Side-chain replacements in a nanobody against acylphosphatase

A histidine projects from a helix of the target, acylphosphatase, in the company of two tyrosines, a glutamate and an alanine. A second helix and nearby loops complete the site. Every structure and binding outcome described here is computed, not measured.

Target sequence: MERVTAVARGRVQGVGYRYYVSECAHATGIHGWVKNEPDGTVRIVAESSPAALDDFIRLAHARNDPVIRVDEITVEKGQATGEFHGFRVSW

Starting nanobody, numbered sequentially rather than by an antibody scheme: QLQLVESGGGLVQAGGSLRLSCTASGSTGSMGWFRQGPGKEREFVAVIFARNGNTYYVDSVKGRFTISRDNAKNTLYLQMNSLKSEDTAVYYCAAIPRLPDDVETYWGKGTRVTVSS

The two are predicted to dock like this:
């Protein structure tokens, strides 16, 4: 059980990206949250097994989406706290 | 409440093929397949996204498995070719909630796939 804090940069706000990330989290069994940041990025906090987190981050790049364009995801790994019980799109 | 019913599992020799089906009782968003091997946690296998129809696969099944969907029949498929012993698992159909604040992924009961070497 690990934690990832990720920041996505690109055309990621106002294009449905947070809902897409929520779908990725459900598809890979991830708990945590996603929110827009004032600087135009999207922050993601995710906890699961290392393998599930790797799959989740790969899907979060949204490759081949006609509207979403993720230029970079910066990932920091840490210890899971176990505090999350679902995945939430946050304000 | 949405219900998901998987079928198509069974015993197959390595190198063989199986096609799994999952029928949903109603309209769904994105759908996917997971599997749980003996003594392992459930792992992602494949997903098809409702927003654009794009598909994604775990690396270990790329080129061998194909996910597809018949929206008219509310049915999800997983074509599994070139099966290996490590593909032995219970395969679960999953339906991802359409609304952003829905709490849970919907799961089927699973269908067992056993690949003999």
């Amino acid at each position: 059980m690990e934690r990832v804090t990720a920041v996505a940069r690109g055309r990621v706000q106002g294009v449905g990206y947070r809902y897409y990330v929520s779908e990725c989290a459900h598809a890979t069994g991830i708990h945590g949250w996603v929110k827009n940041e004032p600087d135009g990025t999207v922050r993601i906090v995710a906890e699961s097994s290392p393998a599930a987190l790797d799959d989740f981050i790969r899907l979060a790049h949204a490759r081949n989406d006609p509207v979403i364009r993720v230029d970079e995801i910066t990932v920091e790994k840490g210890q899971a706290t176990g505090e999350f019980h679902g995945f939430r799109v946050s304000w | 409440q949405l219900q998901l019913v998987e079928s198509g599992g069974g015993l197959v020799q390595a190198g063989g093929s199986l096609r799994l089906s999952c029928t949903a009782s109603g309209s769904t968003g994105s759908m996917g397949w997971f599997r749980q091997g003996p003594g392992k946690e459930r792992e992602f296998v494949a997903v098809i996204f409702a927003r654009n129809g794009n598909t994604y696969y775990v690396d270990s099944v790329k080129g061998r498995f194909t996910i597809s969907r018949d929206n008219a029949k509310n049915t999800l498929y997983l074509q599994m070719n070139s099966l290996k012993s490590e593909d032995t698992a219970v395969y679960y159909c999953a339906a991802i909630p359409r609304l952003p604040d829905d709490v849970e992924t919907y799961w089927g009961k699973g269908t067992r796939v056993t690949v003999s070497s």

At the outset, the binder's F49 lies against target Y20, E23, C24 and L59, its R51 forms a salt bridge with target D65, and its I96 and P97 rest on target H26. Each variant is built on the best design so far, called the current lead, and compared with it.

P97->V/L99->Y/P100->G/V103->Y in the binder is expected to raise affinity. Whereas V103 only grazes target H26, Y103 lies along target Y19, S22, E23 and H26 and makes a backbone hydrogen bond to the histidine. Both prolines' contacts disappear, while binder D101 gains a hydrogen bond to target Y19. Fuller coverage of the helix may explain the gain, although no replacement is isolated. This variant becomes the current lead.

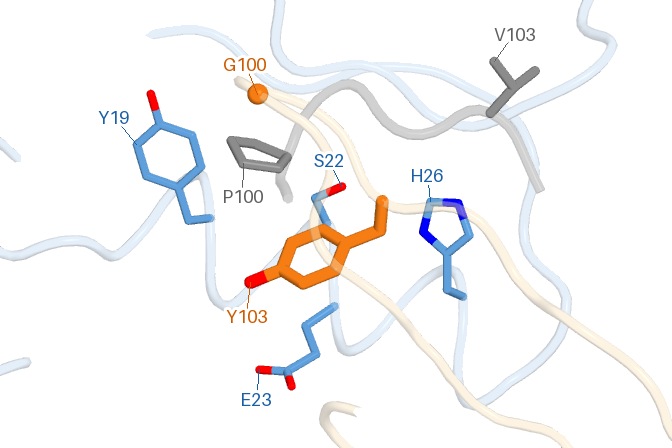
V103->Y and P100->G near target Y19, S22, E23 and H26, with the old binder laid onto the new pose, old side chains gray, new ones orange and target residues blue. The close-ups each come from a single predicted structure, whose polar contacts are dashed; the description keeps to bonds found in a majority of the models.

Against the current lead, S30->Y/N54->E/Y103->N/E104->L is predicted to bind far more weakly. No reliable pose emerges, so explanations are tentative. Tyrosine may be too bulky where binder S30 hydrogen-bonds to target E23, and asparagine at 103 offers the helix little nonpolar surface.

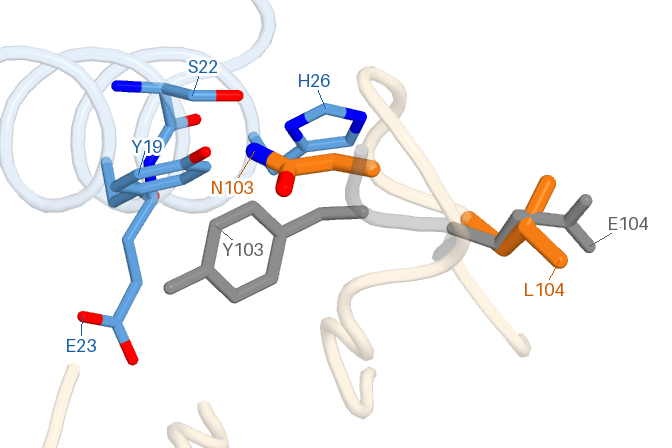
Y103->N and E104->L, laid onto the earlier pose beside target Y19, S22, E23 and H26.

Of the current lead and the R51->Q/N52->G/T105->L variant, the better predicted binder is the lead, by far. The variant's placement is uncertain, but neutral glutamine cannot reproduce the salt bridge from binder R51 to target D65, which may contribute.

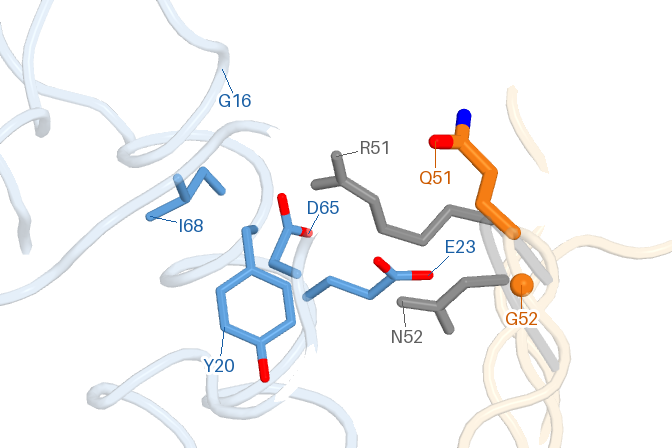
R51->Q and N52->G, laid onto the earlier pose near target Y20, D65 and I68.

If T28->Y/F49->L/A50->G/Y103->L is engineered into the binder, the target is expected to find it a looser partner. L103 keeps the tyrosine's contacts, but L49 reaches only target Y20, giving up E23, C24 and L59. Loss of the aromatic ring at 49 is the likeliest cause, apparently outweighing new hydrogen bonds such as that from the binder's G50 backbone to target E23.

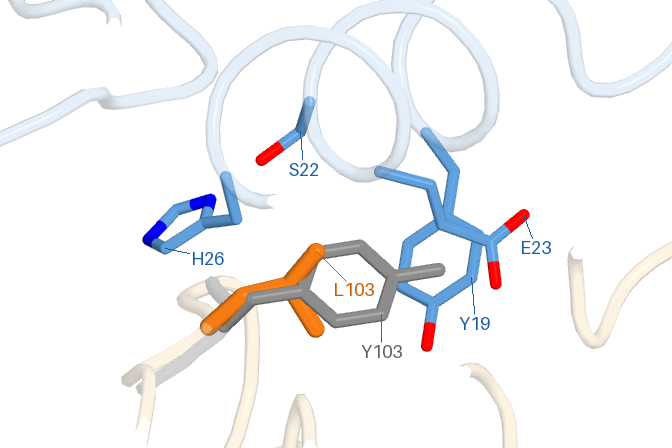
Y103->L beside target Y19, S22, E23 and H26.

Y56->R/D101->S/Y103->N/E104->S is expected to lower affinity sharply. No dependable complex is modelled. In the lead, binder Y56 rests on target D55, R58 and L59, so an arginine there might be repelled by R58. The side chains at 101 and 103, both touching target Y19, also shrink.

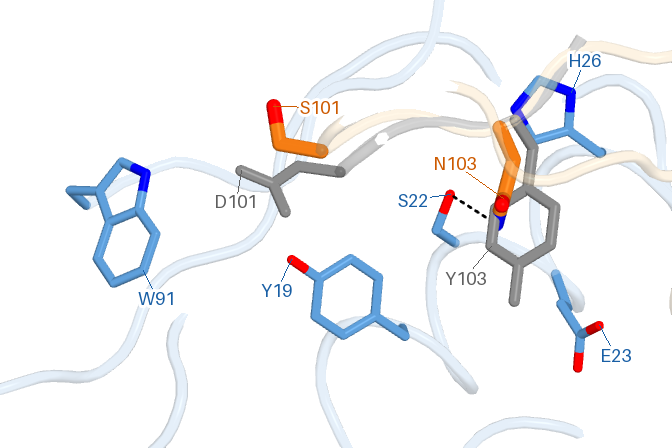
Y103->N and D101->S with target Y19, S22, E23, H26 and W91.

Compared with the current lead, Y56->W gives weaker predicted binding. Tryptophan still covers target R58 and L59 but loses both the packing and the hydrogen bond with D55. The larger ring probably fits this helix less comfortably.

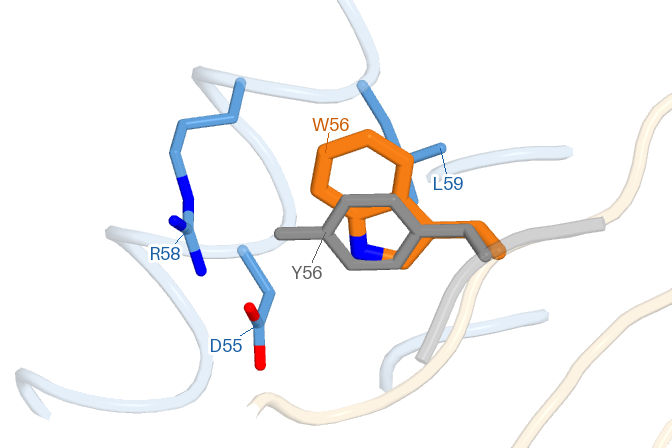
Y56->W beside target D55, R58 and L59.

Between the current lead and T105->N, the better modelled binder is the variant. Threonine only brushes target H26, whereas asparagine settles against it and hydrogen-bonds to its backbone. The amide reaches farther than threonine's hydroxyl, which plausibly makes the difference despite some packing lost elsewhere. N105 is carried forward.

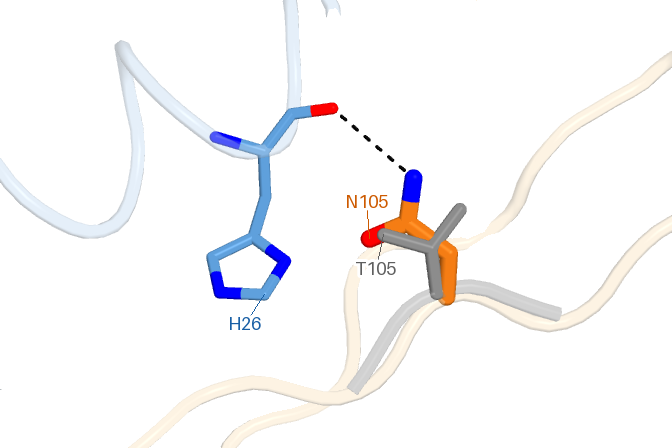
T105->N beside target H26.

With R51->H/I96->M/Y103->R/N105->T, the binder is predicted to become a much looser partner. It finds no convincing pose. The variant undoes the favorable asparagine and alters binder 96 and 103, which also touch target H26, so the blame cannot be apportioned.

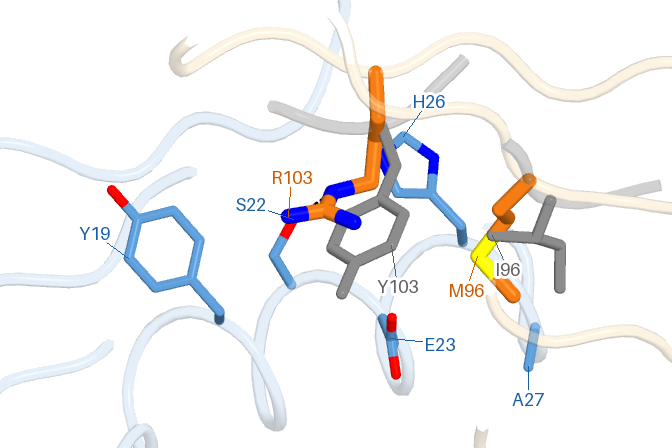
Y103->R and I96->M with target Y19, S22, E23, H26 and A27.

Y56->G/D101->G/Y103->L is expected to increase affinity. L103 keeps the tyrosine's contacts and also reaches target Y19. The glycines give up hydrogen bonds to target D55 and Y19, but binder N52 now bonds to target D65, binder N54 to the backbone of target N64, and binder F49 meets target Y20. Shedding bulk may let the nanobody seat itself better, though no single replacement can be credited. All three enter the current lead.

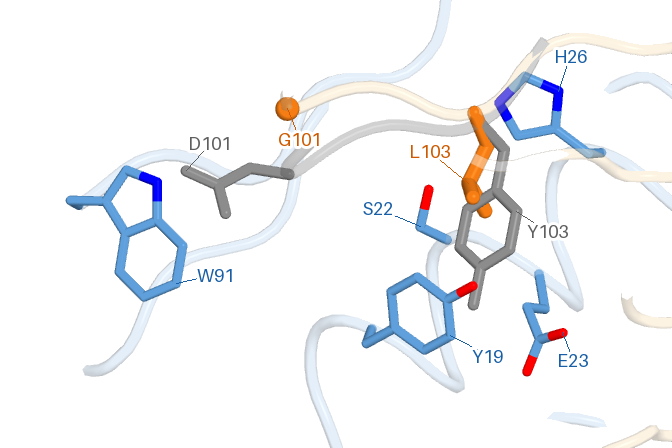
Y103->L and D101->G with target Y19, S22, E23, H26 and W91.

Set against the current lead, D102->G is computed to bind far more weakly. Neither residue holds a lasting contact with the target, so direct contacts do not explain this. Elsewhere, binder N54 loses its bond to target N64. A third consecutive glycine may leave the binder's loop too flexible.

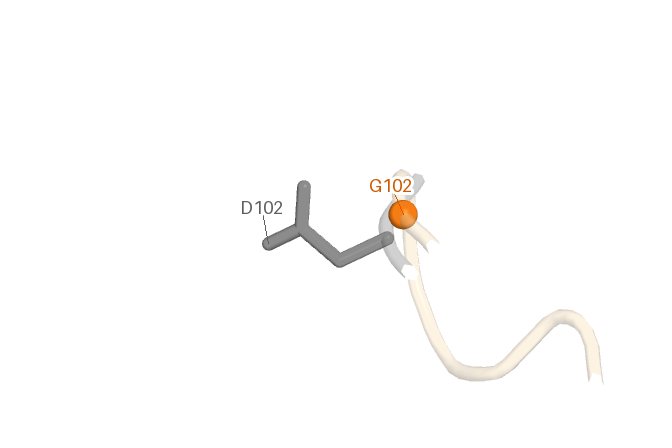
D102->G, with no target residue near enough to draw.

Of the current lead and R98->I, the lead is predicted to bind much better. Arginine lies against target Y19, which the shorter, branched isoleucine scarcely reaches, and binder L103 loses its backbone bond to target H26. A long cationic side chain probably suits the tyrosine ring.

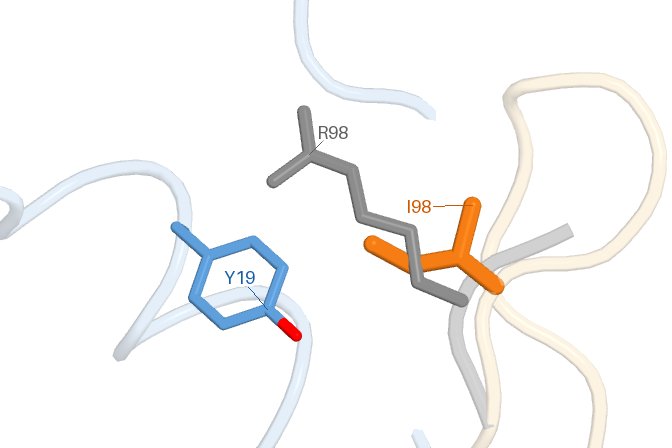
R98->I beside target Y19.

If F49->Y/R51->N/N52->Y is introduced, the target is expected to find a far looser partner. The nanobody adopts a different pose, with Y49 only skimming target Y19, S22, E23, V89 and W91. The snug packing of F49 and both links to target D65 are gone, suggesting that together they anchor the lead's orientation.

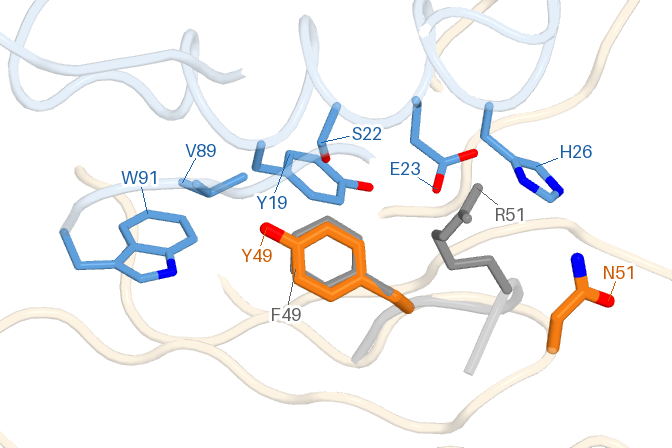
F49->Y and R51->N near target Y19, E23, H26 and W91, with the old binder laid onto the new pose.

N105->Y is expected to reduce affinity greatly. This change alone leaves no trustworthy pose. The ring probably cannot fit where the compact amide bonds to the backbone of target H26.

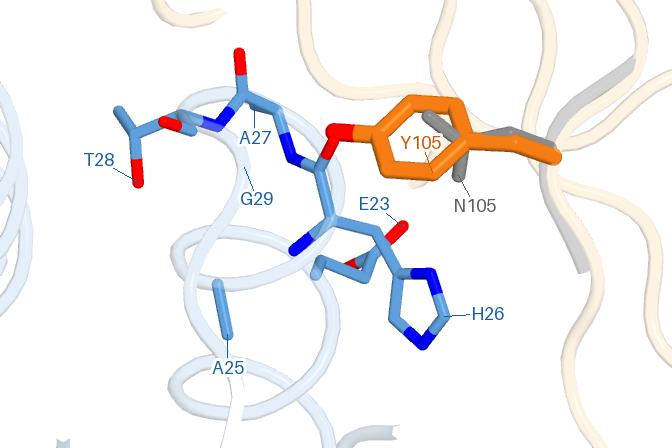
N105->Y, laid onto the earlier pose near target E23 and A25 through G29.

Relative to the current lead, R51->N/N52->Y/L103->T is predicted to be far weaker. Its binding mode is unresolved. Both side chains that engage target D65 are replaced, and threonine presumably covers less of the helix than leucine does.

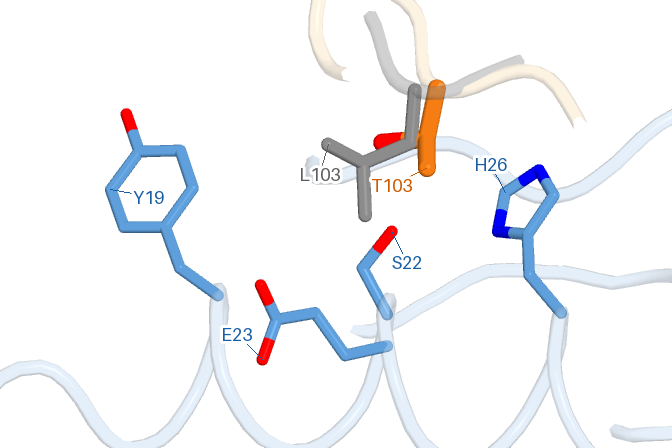
L103->T beside target Y19, S22, E23 and H26.

Between the current lead and V47->I/F49->L/L103->V/N105->V, the prediction strongly favors the lead. The variant cannot be placed with confidence. Although all the new residues are hydrophobic, those at 49 and 103 are smaller, and valine's side chain at 105 cannot hydrogen-bond to target H26. Any of these losses could matter.

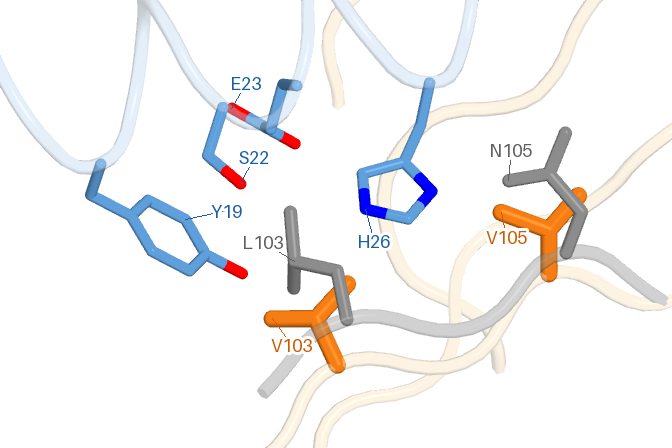
L103->V and N105->V, laid onto the earlier pose beside target Y19, S22, E23 and H26.

Engineering in G56->Y/G100->P/L103->V/N105->T is expected to give a much looser partner. V103 touches only target S22 and H26, T105 bonds to H26 but no longer to its backbone, and binder F34 and F44 leave target T28. Y56 gains hydrogen bonds to target D55 and R58, which apparently do not compensate.

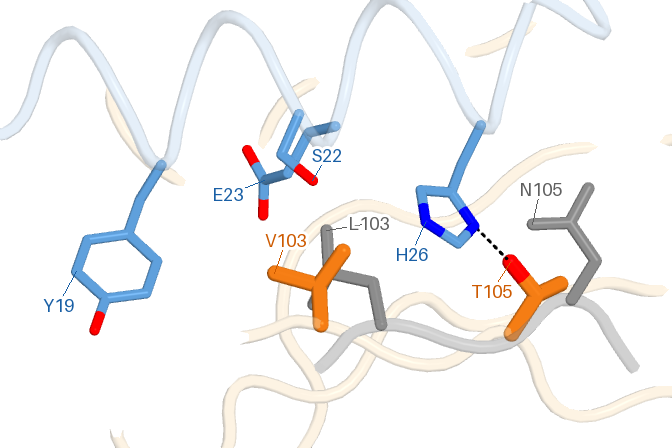
L103->V and N105->T with target Y19, S22, E23 and H26.

G56->R is expected to lower affinity steeply. The pose changes, moving binder position 56 from beside target L59 to target W91. A long, positive side chain may be hard to accommodate near target R58 in the original orientation.

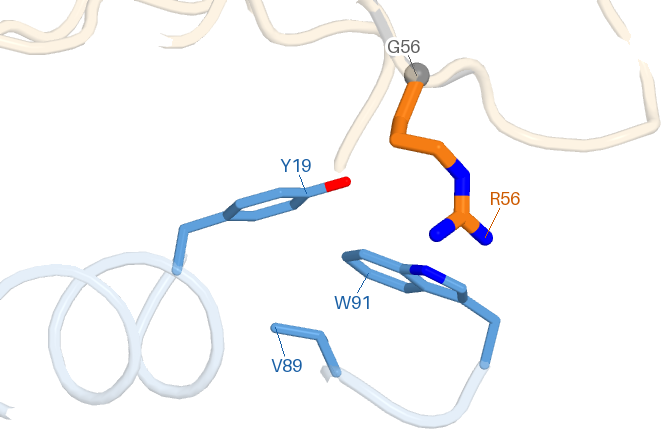
G56->R near target Y19, V89 and W91, with the old binder laid onto the new pose.

Versus the current lead, N54->R is modelled as a far weaker binder. Asparagine hydrogen-bonds to the backbone of target R63 and N64, whereas arginine merely leans on N64. This target loop seems to need a short polar group at the matching distance.

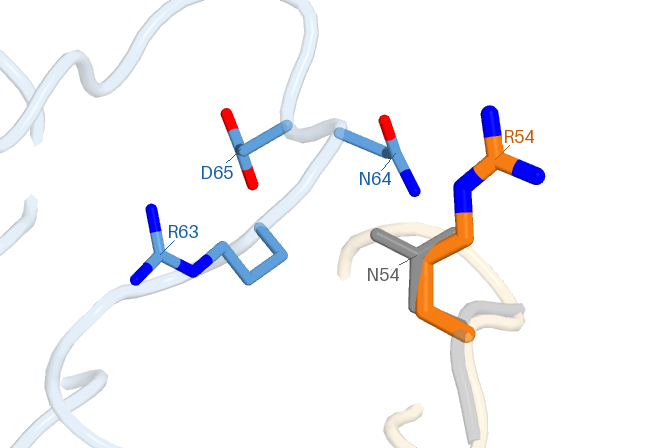
N54->R beside target R63, N64 and D65.

Of the current lead and S30->E/N54->T/N105->D, the lead is by far the better predicted binder. No credible pose is found. Glutamate at 30 would put a negative charge beside target E23, and the other replacements remove amides that bond to the target's backbone, so all three are plausible causes.

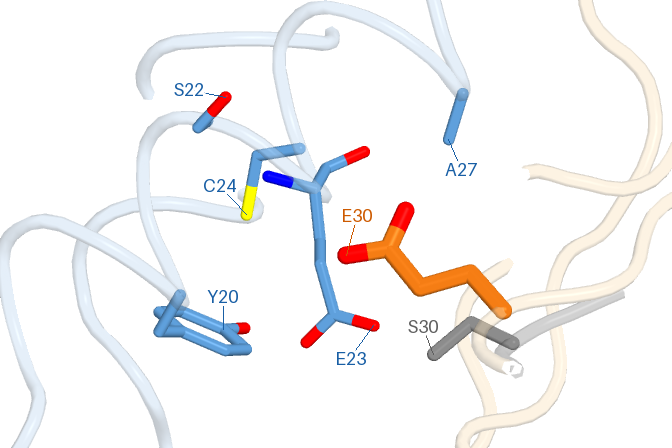
S30->E, laid onto the earlier pose near target Y20, S22, E23, C24 and A27.

The best design overall carries Y56->G/P97->V/L99->Y/P100->G/D101->G/V103->L/T105->N and is predicted to bind far better than the starting nanobody, with a confidently modelled interface.

Final sequence: QLQLVESGGGLVQAGGSLRLSCTASGSTGSMGWFRQGPGKEREFVAVIFARNGNTGYVDSVKGRFTISRDNAKNTLYLQMNSLKSEDTAVYYCAAIVRYGGDLENYWGKGTRVTVSS

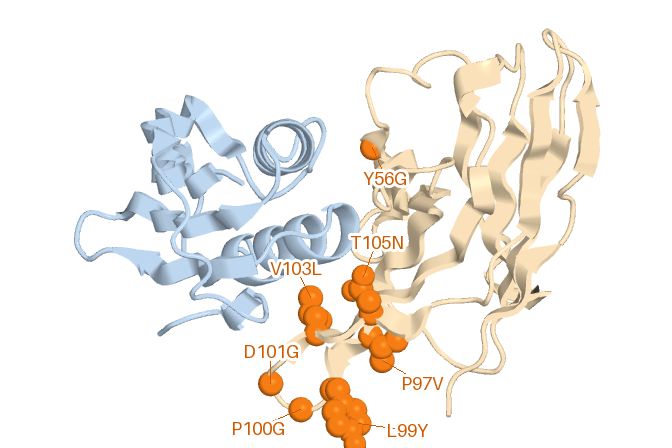
The final complex, with the target pale blue, the binder pale orange and side chains that differ from the start as orange spheres.

On the target helix bearing H26, the predictions favor binder leucine at 103 spanning target Y19 to H26, asparagine at 105 bonding to the H26 backbone, and arginine at 98 against Y19. Between the helices they favor phenylalanine at binder 49. At the target's R63 to D65 loop, they favor binder N54 for backbone hydrogen bonds, with R51 and N52 engaging D65. Single replacements support the choices at 54, 98 and 105, while the others rest on grouped changes.

The predictions also favor keeping binder 30 small and polar, 56 small, and D102 in place despite its lack of steady contact. They argue against tryptophan or arginine at 56, arginine at 54, tyrosine at 105, and short or charged residues at 103. This target appears to prefer side chains just long enough to cover its helices and compact amides that meet its exposed backbone.